# Designing a minibinder against bacterial 7,8-dihydroneopterin aldolase

Target sequence: MDRPQALNTQRKREDRDVTIGTTGLKNLRVDCVVGVYDYERAAAQPVLFDIELDYDFAAAAGSDAIGDAIDYDRAATAVTALVQERQFALLESMAEAVAARLLDEMPPVQIVRLEIRKPQAVPAAAGAFVRVERTRV

Starting binder: DEENRRGALEFIRQVEEMISATMRELARLEEEAARAGGEERERLEAEIREERGFLASLANTYAQLVDYYEELEAERR

Computed backbone of the complex, before any changes:
């Protein structure tokens, strides 16, 4: 009893049927208020974002149409507006809100990975950071 | 109030120290870039651009903190 097609087909179909790629933004700068102390609330500081977005490239790769691809400008605008409007106290809260907004704004995205940095925090270091990964439910 | 004022002053001092350190690093990088060529010069010039951006951000934060501190001092009356 031979099963070579089933095994090969499963491997080939998964590779061909799932073309998950990663796109994103490196070092997106948003000047914003972040922190709990009154003196932190009185001065904007740069916050830096590395954003990775996993989605199925098949439609965009097949059509070569911009409407089938992720809109980087829209992502940057949405993150910037959210972060500036909310003036988060914690980077953890910021990360959760930003990840949720990116998933909401871009339905094709399956996974968001974020790193958020405060380069002016903790002078003895190259800044403070949080990192999260969130999957569409 | 007094804790908030002290915190602001301490943060101002930290930003001043970061400004000074960043200016020293820029001076070092600029001397190295002046003697370098090729890929090494390009790497140094990229680092210089990053440090200048950070310096500018520190200057903006500093100005805002000083304004805030002066408002706190005026309100103590």
């Amino acid at each position: 009893m031979d099963r070579p097609q089933a095994l090969n087909t499963q491997r080939k179909r998964e590779d061909r049927d799932v073309t998950i790629g990663t796109t994103g933004l490196k070092n997106l700068r948003v000047d914003c208020v972040v922190g709990v102390y009154d003196y932190e609330r009185a001065a904007a500081q740069p916050v830096l974002f590395d954003i990775e977005l996993d989605y199925d490239f098949a439609a965009a790769a097949g059509s070569d149409a911009i409407g089938d691809a992720i809109d980087y400008d829209r992502a940057a605008t949405a993150v910037t507006a959210l972060v500036q409007e909310r003036q988060f106290a914690l980077l953890e809260s910021m990360a959760e809100a930003v990840a949720a907004r990116l998933l909401d704004e871009m339905p094709p995205v399956q996974i968001v990975r974020l790193e958020i940095r405060k380069p002016q925090a903790v002078p003895a270091a190259a800044g403070a950071f949080v990192r999260v990964e969130r999957t569409r439910v | 109030d007094e804790e908030n004022r002290r915190g602001a002053l301490e943060f101002i001092r930290q930003v001043e120290e970061m400004i000074s350190a960043t200016m020293r690093e820029l001076a070092r990088l600029e001397e190295e870039a002046a003697r370098a060529g090729g890929e090494e010069r390009e790497r140094l010039e990229a680092e210089i651009r990053e440090e200048r951006g950070f310096l500018a951000s520190l200057a903006n934060t500093y100005a805002q903190l000083v304004d805030y501190y002066e408002e706190l001092e005026a309100e103590r009356r």

All structures and binding outcomes here come from computer predictions rather than measurements.

## Around target Tyr39 and Ala43

Round 1. What does Q64L/Y68M do to the starting design, the first parent?

Result: The variant ranks far worse and cannot be placed reliably. In the parent, binder Gln64 hydrogen-bonds to the backbone of target Ala44, while binder Tyr68 lies against target Tyr39 and Ala42. Leucine cannot make that bond and methionine has no ring, so either loss could matter.

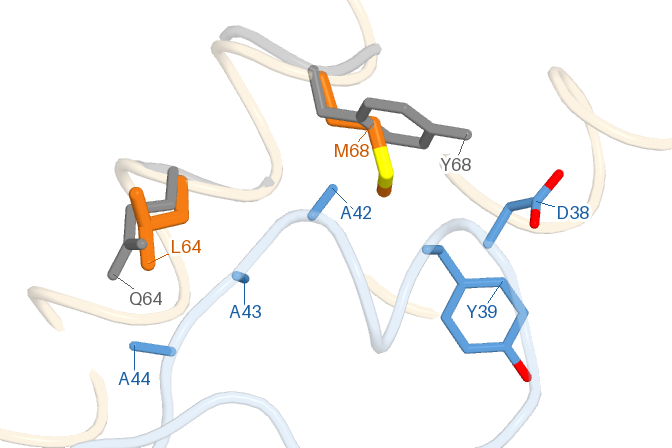
Q64L/Y68M is overlaid on the parent's pose near Tyr39, Ala43 and Ala44, with old side chains gray, new ones orange and target residues blue. Only one of the repeated predictions is pictured each time, with dashes for its possible hydrogen bonds; the description keeps to bonds found in a majority of the models.

Round 2. How does F11Y/L65Y fare?

Result: It is predicted to be very harmful, and the binding mode becomes uncertain. Binder Phe11, on helix 1, rests on target Tyr39, and Leu65, on helix 2, covers target Ala43. Tyrosine changes position 11 only modestly but may overcrowd position 65.

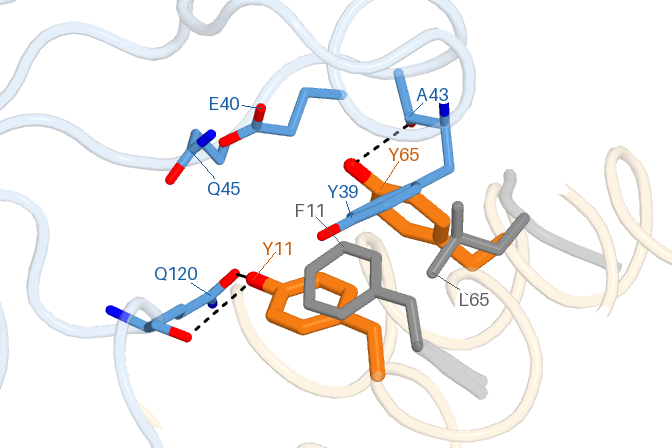
F11Y/L65Y is shown with target Tyr39, Ala43 and Gln45.

## Beside target Pro46 and residues 119–123

Round 3. What happens with F11Y/S57D?

Result: This pair ranks better and becomes the parent. Binder Tyr11 keeps the Tyr39 contact, which casts suspicion on L65Y in round 2. Binder Asp57 gives up serine's side-chain hydrogen bond to target Gln120 but stays against Pro46 and forms a salt bridge with Arg29. That pairing may help, though neither mutation is tested alone.

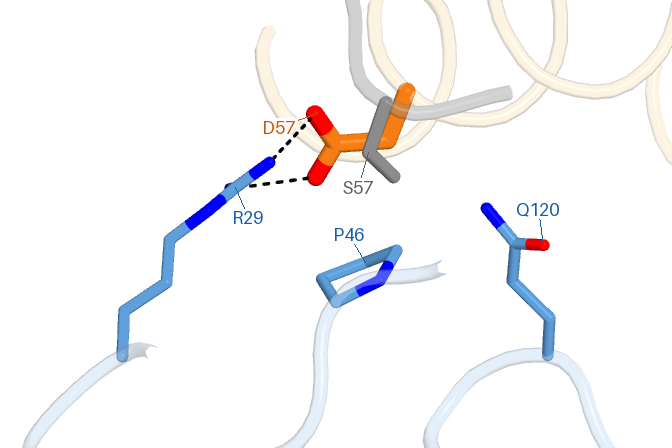
S57D is shown with target Arg29, Pro46 and Gln120.

Round 4. What is the effect of F54Y/Q64R?

Result: The design ranks far worse, with no dependable pose. The parent's Phe54 sits on target Pro119, and tyrosine preserves its ring. Arginine is longer than Gln64 and charged, so it may fit poorly against target Ala43 and Ala44.

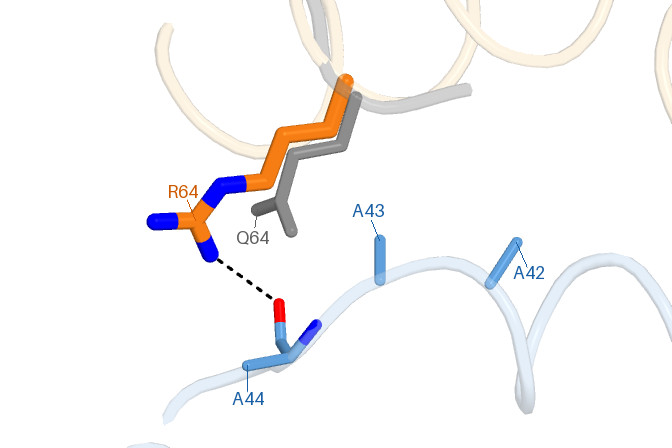
Q64R is shown with target Ala42, Ala43 and Ala44.

Round 5. And F54R/Q64E?

Result: The mutations are predicted to be very harmful, leaving the pose unresolved. Binder position 54 loses the ring that meets target Pro119. Glutamate resembles Gln64 in shape but lacks its amide hydrogen-bond donor, which the target's Ala44 backbone may require.

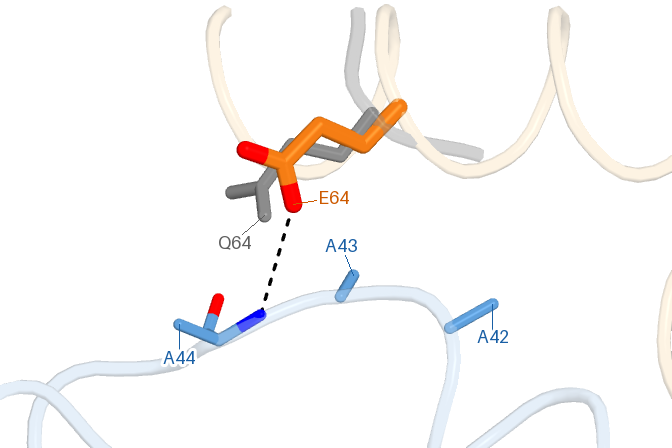
Q64E is shown beside target Ala42 through Ala44.

Round 6. What does M18A do by itself?

Result: It ranks far worse, and no convincing complex emerges. Binder Met18 reaches from helix 1 to target Pro123. Alanine is probably too short to cover that nonpolar ring, and it may also weaken the binder's own packing.

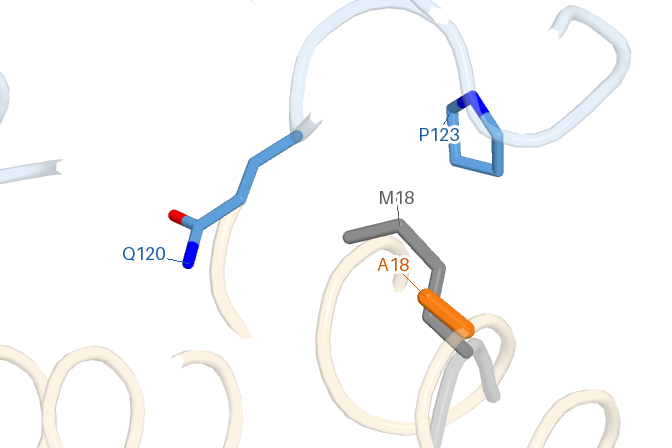
M18A is shown with target Gln120 and Pro123.

Round 7. How does Y11L/L58M compare with the parent?

Result: The prediction is that it is very harmful, with the binder's placement in doubt. Binder Tyr11 meets target Tyr39, and Leu58 meets target Gln120. Both replacements are hydrophobic, which suggests that shape matters too, though the pair does not reveal at which site.

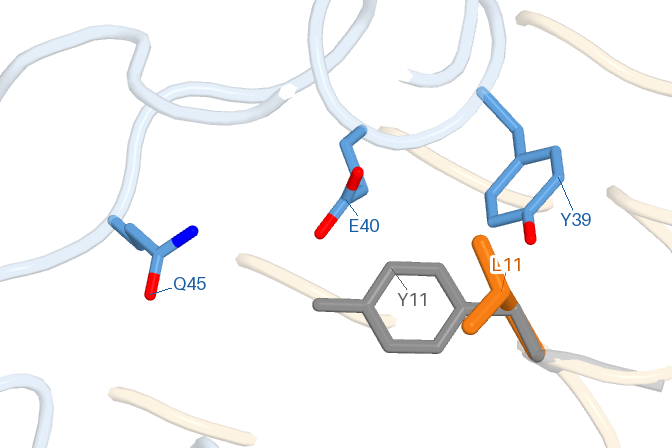
Y11L is overlaid on the parent's pose beside target Tyr39, Glu40 and Gln45.

Round 8. What follows from F54Y/D57S?

Result: The variant ranks far better and is the new parent. Binder Tyr54 touches target Pro46 as well as Pro119. The restored Ser57 replaces the salt bridge with hydrogen bonds to target Arg29 and Asp31, whose negative charge may suit a hydroxyl better than another acid.

The contacts also rearrange. Binder Tyr11 and Gln14 engage target Gln120, Leu58 and Thr61 release it, and Met18 moves from Pro123 to Pro119. Neither mutation gets sole credit, but the trouble in round 4 now seems to lie with Arg64, or with Tyr54 alongside Asp57.

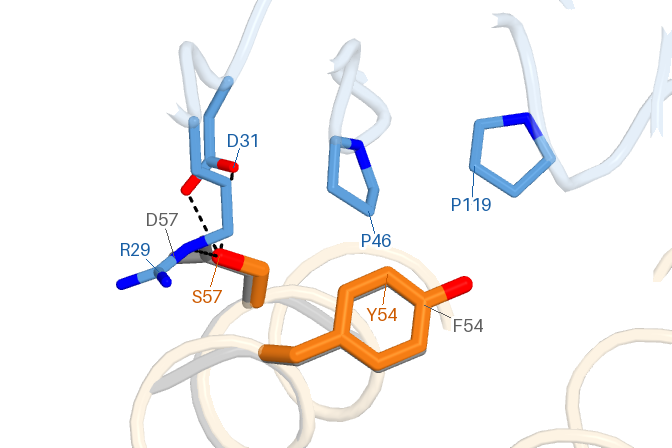
F54Y/D57S is shown with target Arg29, Asp31, Pro46 and Pro119, the old binder overlaid on the new pose.

## Helix 1 near target Asp38 and Tyr39

Round 9. What does N4D/A8G do?

Result: It ranks far worse. Binder Asn4 lies against target Asp38, so aspartate brings like charges together. Removing the methyl group of binder Ala8 leaves only a faint contact with target Tyr39, and glycine may loosen the helix as well.

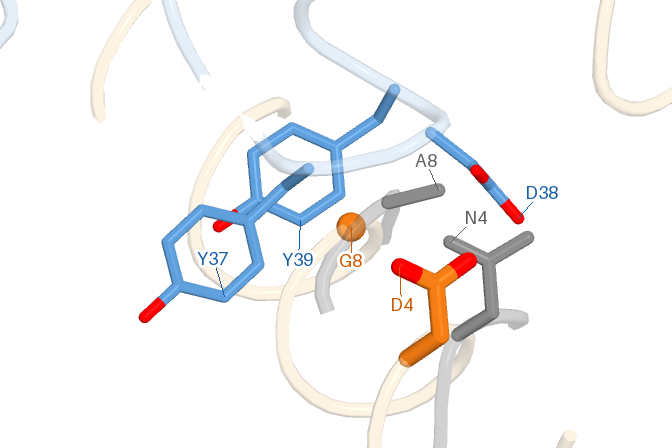
N4D/A8G is shown with target Tyr37, Asp38 and Tyr39.

Round 10. How is A8E/L65A predicted to behave?

Result: These mutations are expected to be very harmful, and they yield no trustworthy pose. Glutamate puts a charge where binder Ala8 meets target Tyr39, in an already acidic stretch. Shortening binder Leu65 probably uncovers target Ala43.

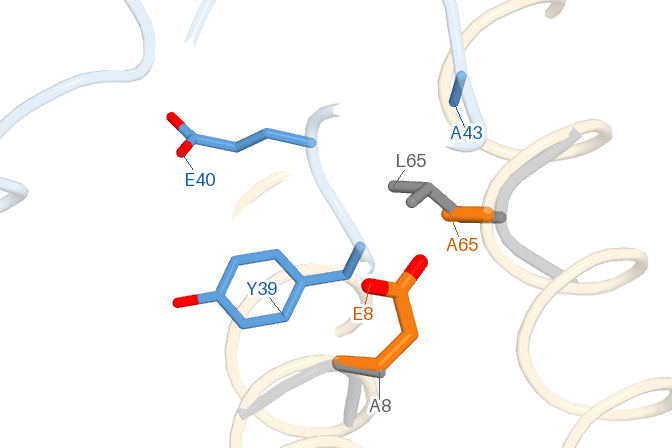
A8E/L65A is overlaid on the parent's pose near target Tyr39, Glu40 and Ala43.

Round 11. What about G7S/Y11A?

Result: The pair ranks far worse, with no settled binding mode. Binder Gly7 only grazes target Tyr39, whereas Tyr11 lies against both Tyr39 and Gln120. Losing that bridging ring is the likelier cause, although serine could add crowding.

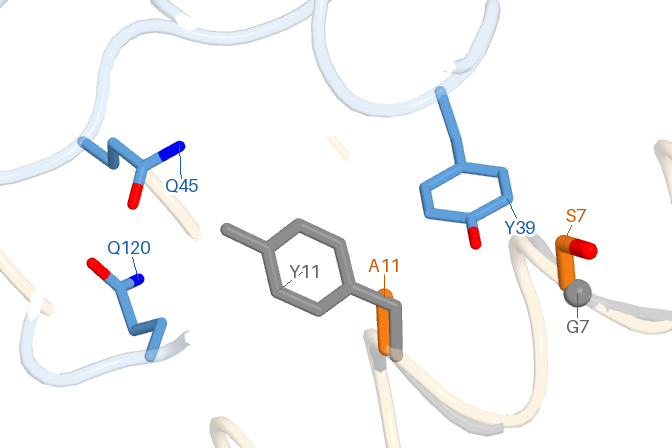
G7S/Y11A is overlaid on the parent's pose with target Tyr39, Gln45 and Gln120.

Round 12. Where does A8V/Y68Q rank?

Result: Far worse than the parent, and its placement is unreliable. Binder Ala8 and Tyr68 both contact target Tyr39. Branched valine may be too bulky at position 8, while glutamine offers less flat, nonpolar surface than the ring it replaces.

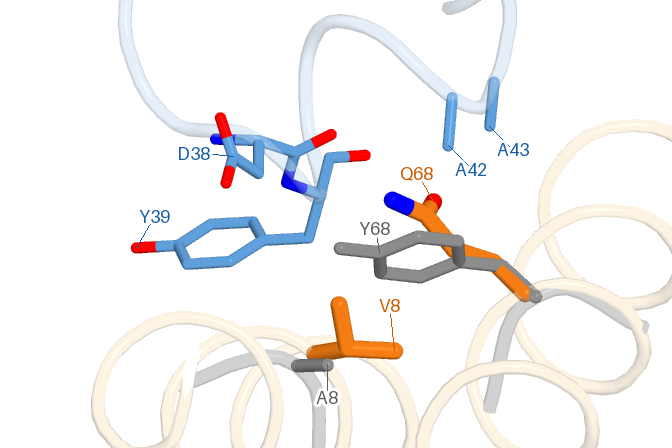
A8V/Y68Q is overlaid on the parent's pose near target Tyr39, Ala42 and Ala43.

## Around target Ala44 and Gln120

Round 13. What comes of Q14R/T61I?

Result: The change is predicted to be very harmful. Binder Arg14 trades glutamine's hydrogen bond to the target's Gln120 backbone for bonds to the Pro119 and Ala125 backbone. Binder Ile61 touches target Ala44 and Gln45 but cannot make threonine's bond to the Ala44 backbone. Binder Tyr54 leaves Pro119 and bonds to Gln120, while Leu58 leaves Pro46. The new contacts apparently do not offset the losses.

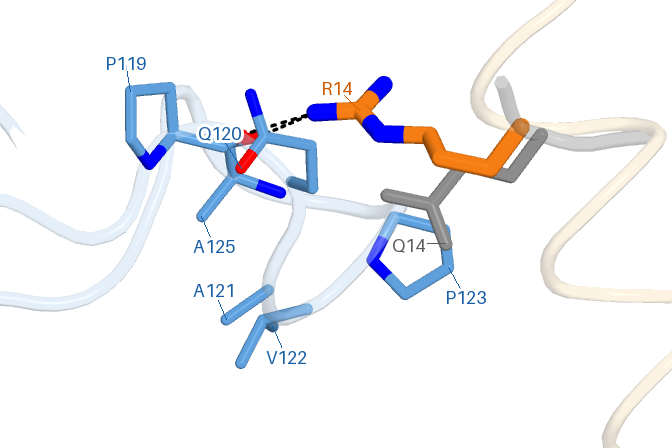
Q14R is shown with target Pro119, Gln120, Pro123 and Ala125.

Round 14. How does Y11P/T61L perform?

Result: It ranks far worse and cannot be docked with confidence. Proline removes the binder ring that meets target Tyr39 and Gln120, and probably distorts helix 1. Leucine at binder position 61, like isoleucine, has no hydroxyl for the target's Ala44 backbone.

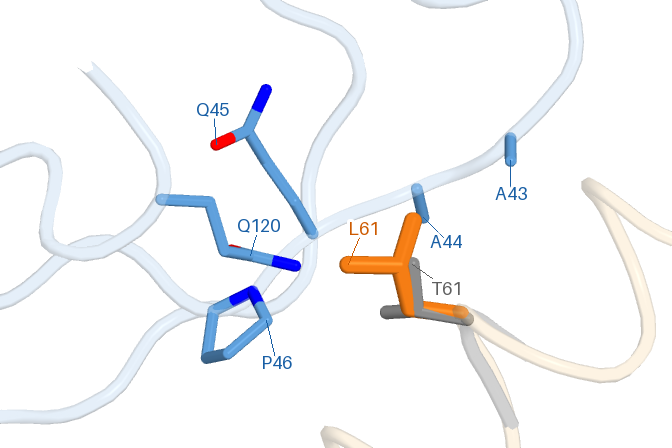
T61L is overlaid on the parent's pose beside target Ala44, Gln45 and Pro46.

Round 15. What does V15T do alone?

Result: The mutation is predicted to be helpful and is carried into the parent. Binder Val15 has no consistent target contact, whereas the similarly sized threonine hydrogen-bonds to target Gln120. Binder Tyr11 also gains a bond to target Gln45, while Gln14 loses its Gln120 backbone bond and its Pro123 contact. The added hydroxyl probably helps by giving Gln120 a polar partner without extra bulk.

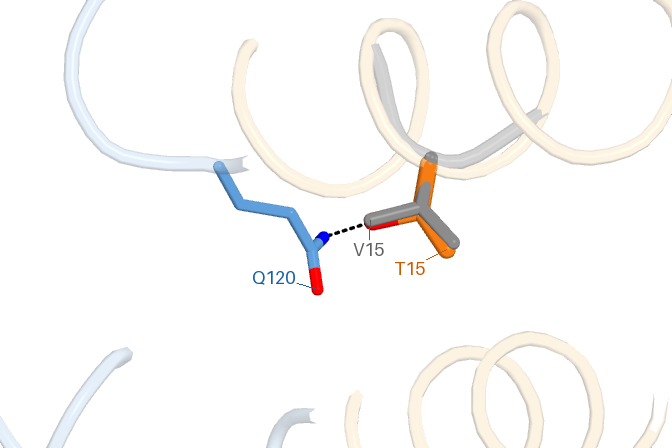
V15T is shown with target Gln120.

## Target Arg29, Asp31 and Tyr39

Round 16. What is the outcome of N4L/S57K?

Result: The variant ranks far worse, and its pose is indeterminate. Binder Asn4 now only brushes target Asp38 and Tyr39, while Ser57 bonds to Arg29 and Asp31. Lysine could in principle pair with Asp31, but its length and its charge near Arg29 make it the likelier cause.

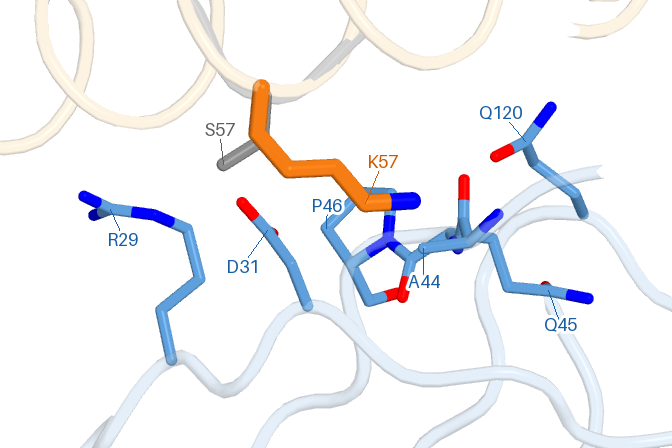
S57K is overlaid on the parent's pose with target Arg29, Asp31 and Pro46.

Round 17. How does G7K/Y68A turn out?

Result: Together they are predicted to be very harmful. Binder Lys7 makes fuller contact with target Tyr39 than glycine does, and Gln14 regains its bond to the Gln120 backbone. However, binder Ala8 loses Tyr39, and Ala68, lacking the ring that covers Tyr39 and Ala42, only skims Ala42. The lost packing seems to outweigh the gains.

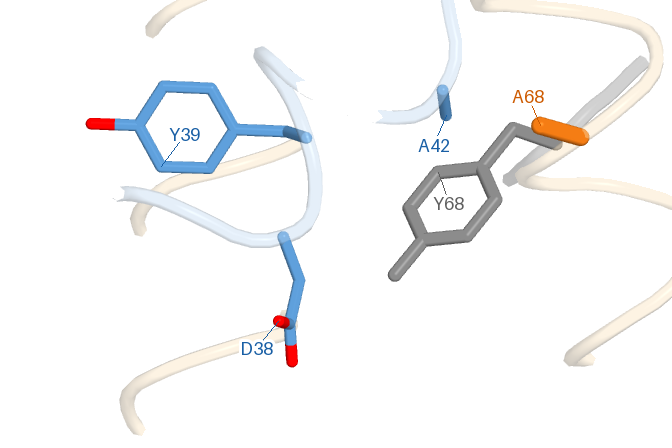
Y68A is shown with target Asp38, Tyr39 and Ala42.

Round 18. What does Y11D do on its own?

Result: It ranks far worse, with no credible pose. Binder Tyr11 lies against target Tyr39 and Gln120 and hydrogen-bonds to Gln45. Aspartate is probably too short for these roles and brings negative charge near target Glu40. Every variant without an aromatic ring here ranks far worse, and this one isolates the position.

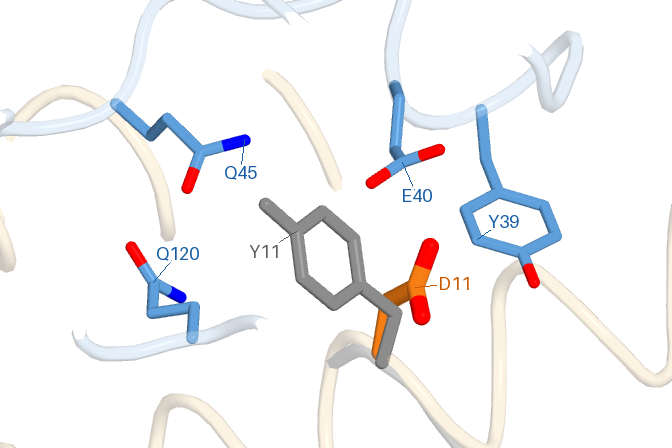
Y11D is overlaid on the parent's pose with target Tyr39, Glu40, Gln45 and Gln120.

## The interface as a whole

The best design is the parent from round 15, which carries F11Y/V15T/F54Y. It ranks far better than the start and has a confidently predicted interface.

Final binder: DEENRRGALEYIRQTEEMISATMRELARLEEEAARAGGEERERLEAEIREERGYLASLANTYAQLVDYYEELEAERR

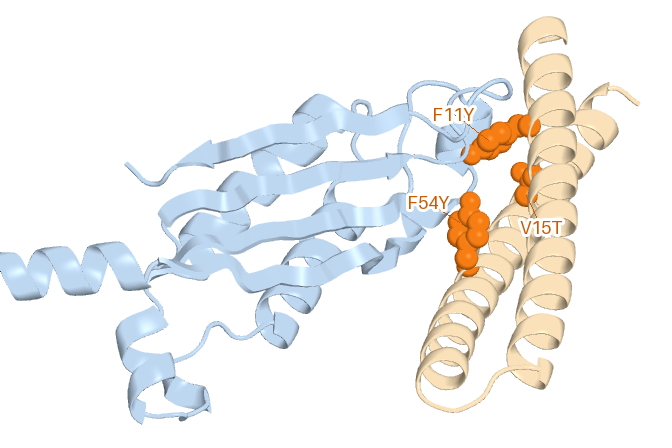
The final complex is shown with the target pale blue, the binder pale orange and side chains that differ from the start as orange spheres.

Around target Tyr39, the predictions favor a small alanine at binder position 8 and tyrosines at 11 and 68. Near target Pro119 and Gln120, they favor a long nonpolar side chain at 18 and a small hydroxyl-bearing one at 15. Positions 11, 15 and 18 have support from single mutations; the other preferences are inferred from pairs.

Along helix 2, the predictions favor Tyr54 and Leu58 against target Pro46, a compact, neutral Ser57 for Arg29 and Asp31, and Leu65 over Ala43. Thr61 and Gln64 supply uncharged hydrogen bonds to the target's Ala44 backbone.

They disfavor removing the aromatic rings, shortening Met18, resizing Leu65, placing acids near target Asp38 and Glu40, and replacing the binder's hydrogen-bonding side chains at 61 and 64 with purely hydrophobic ones or, at 64, with charged ones.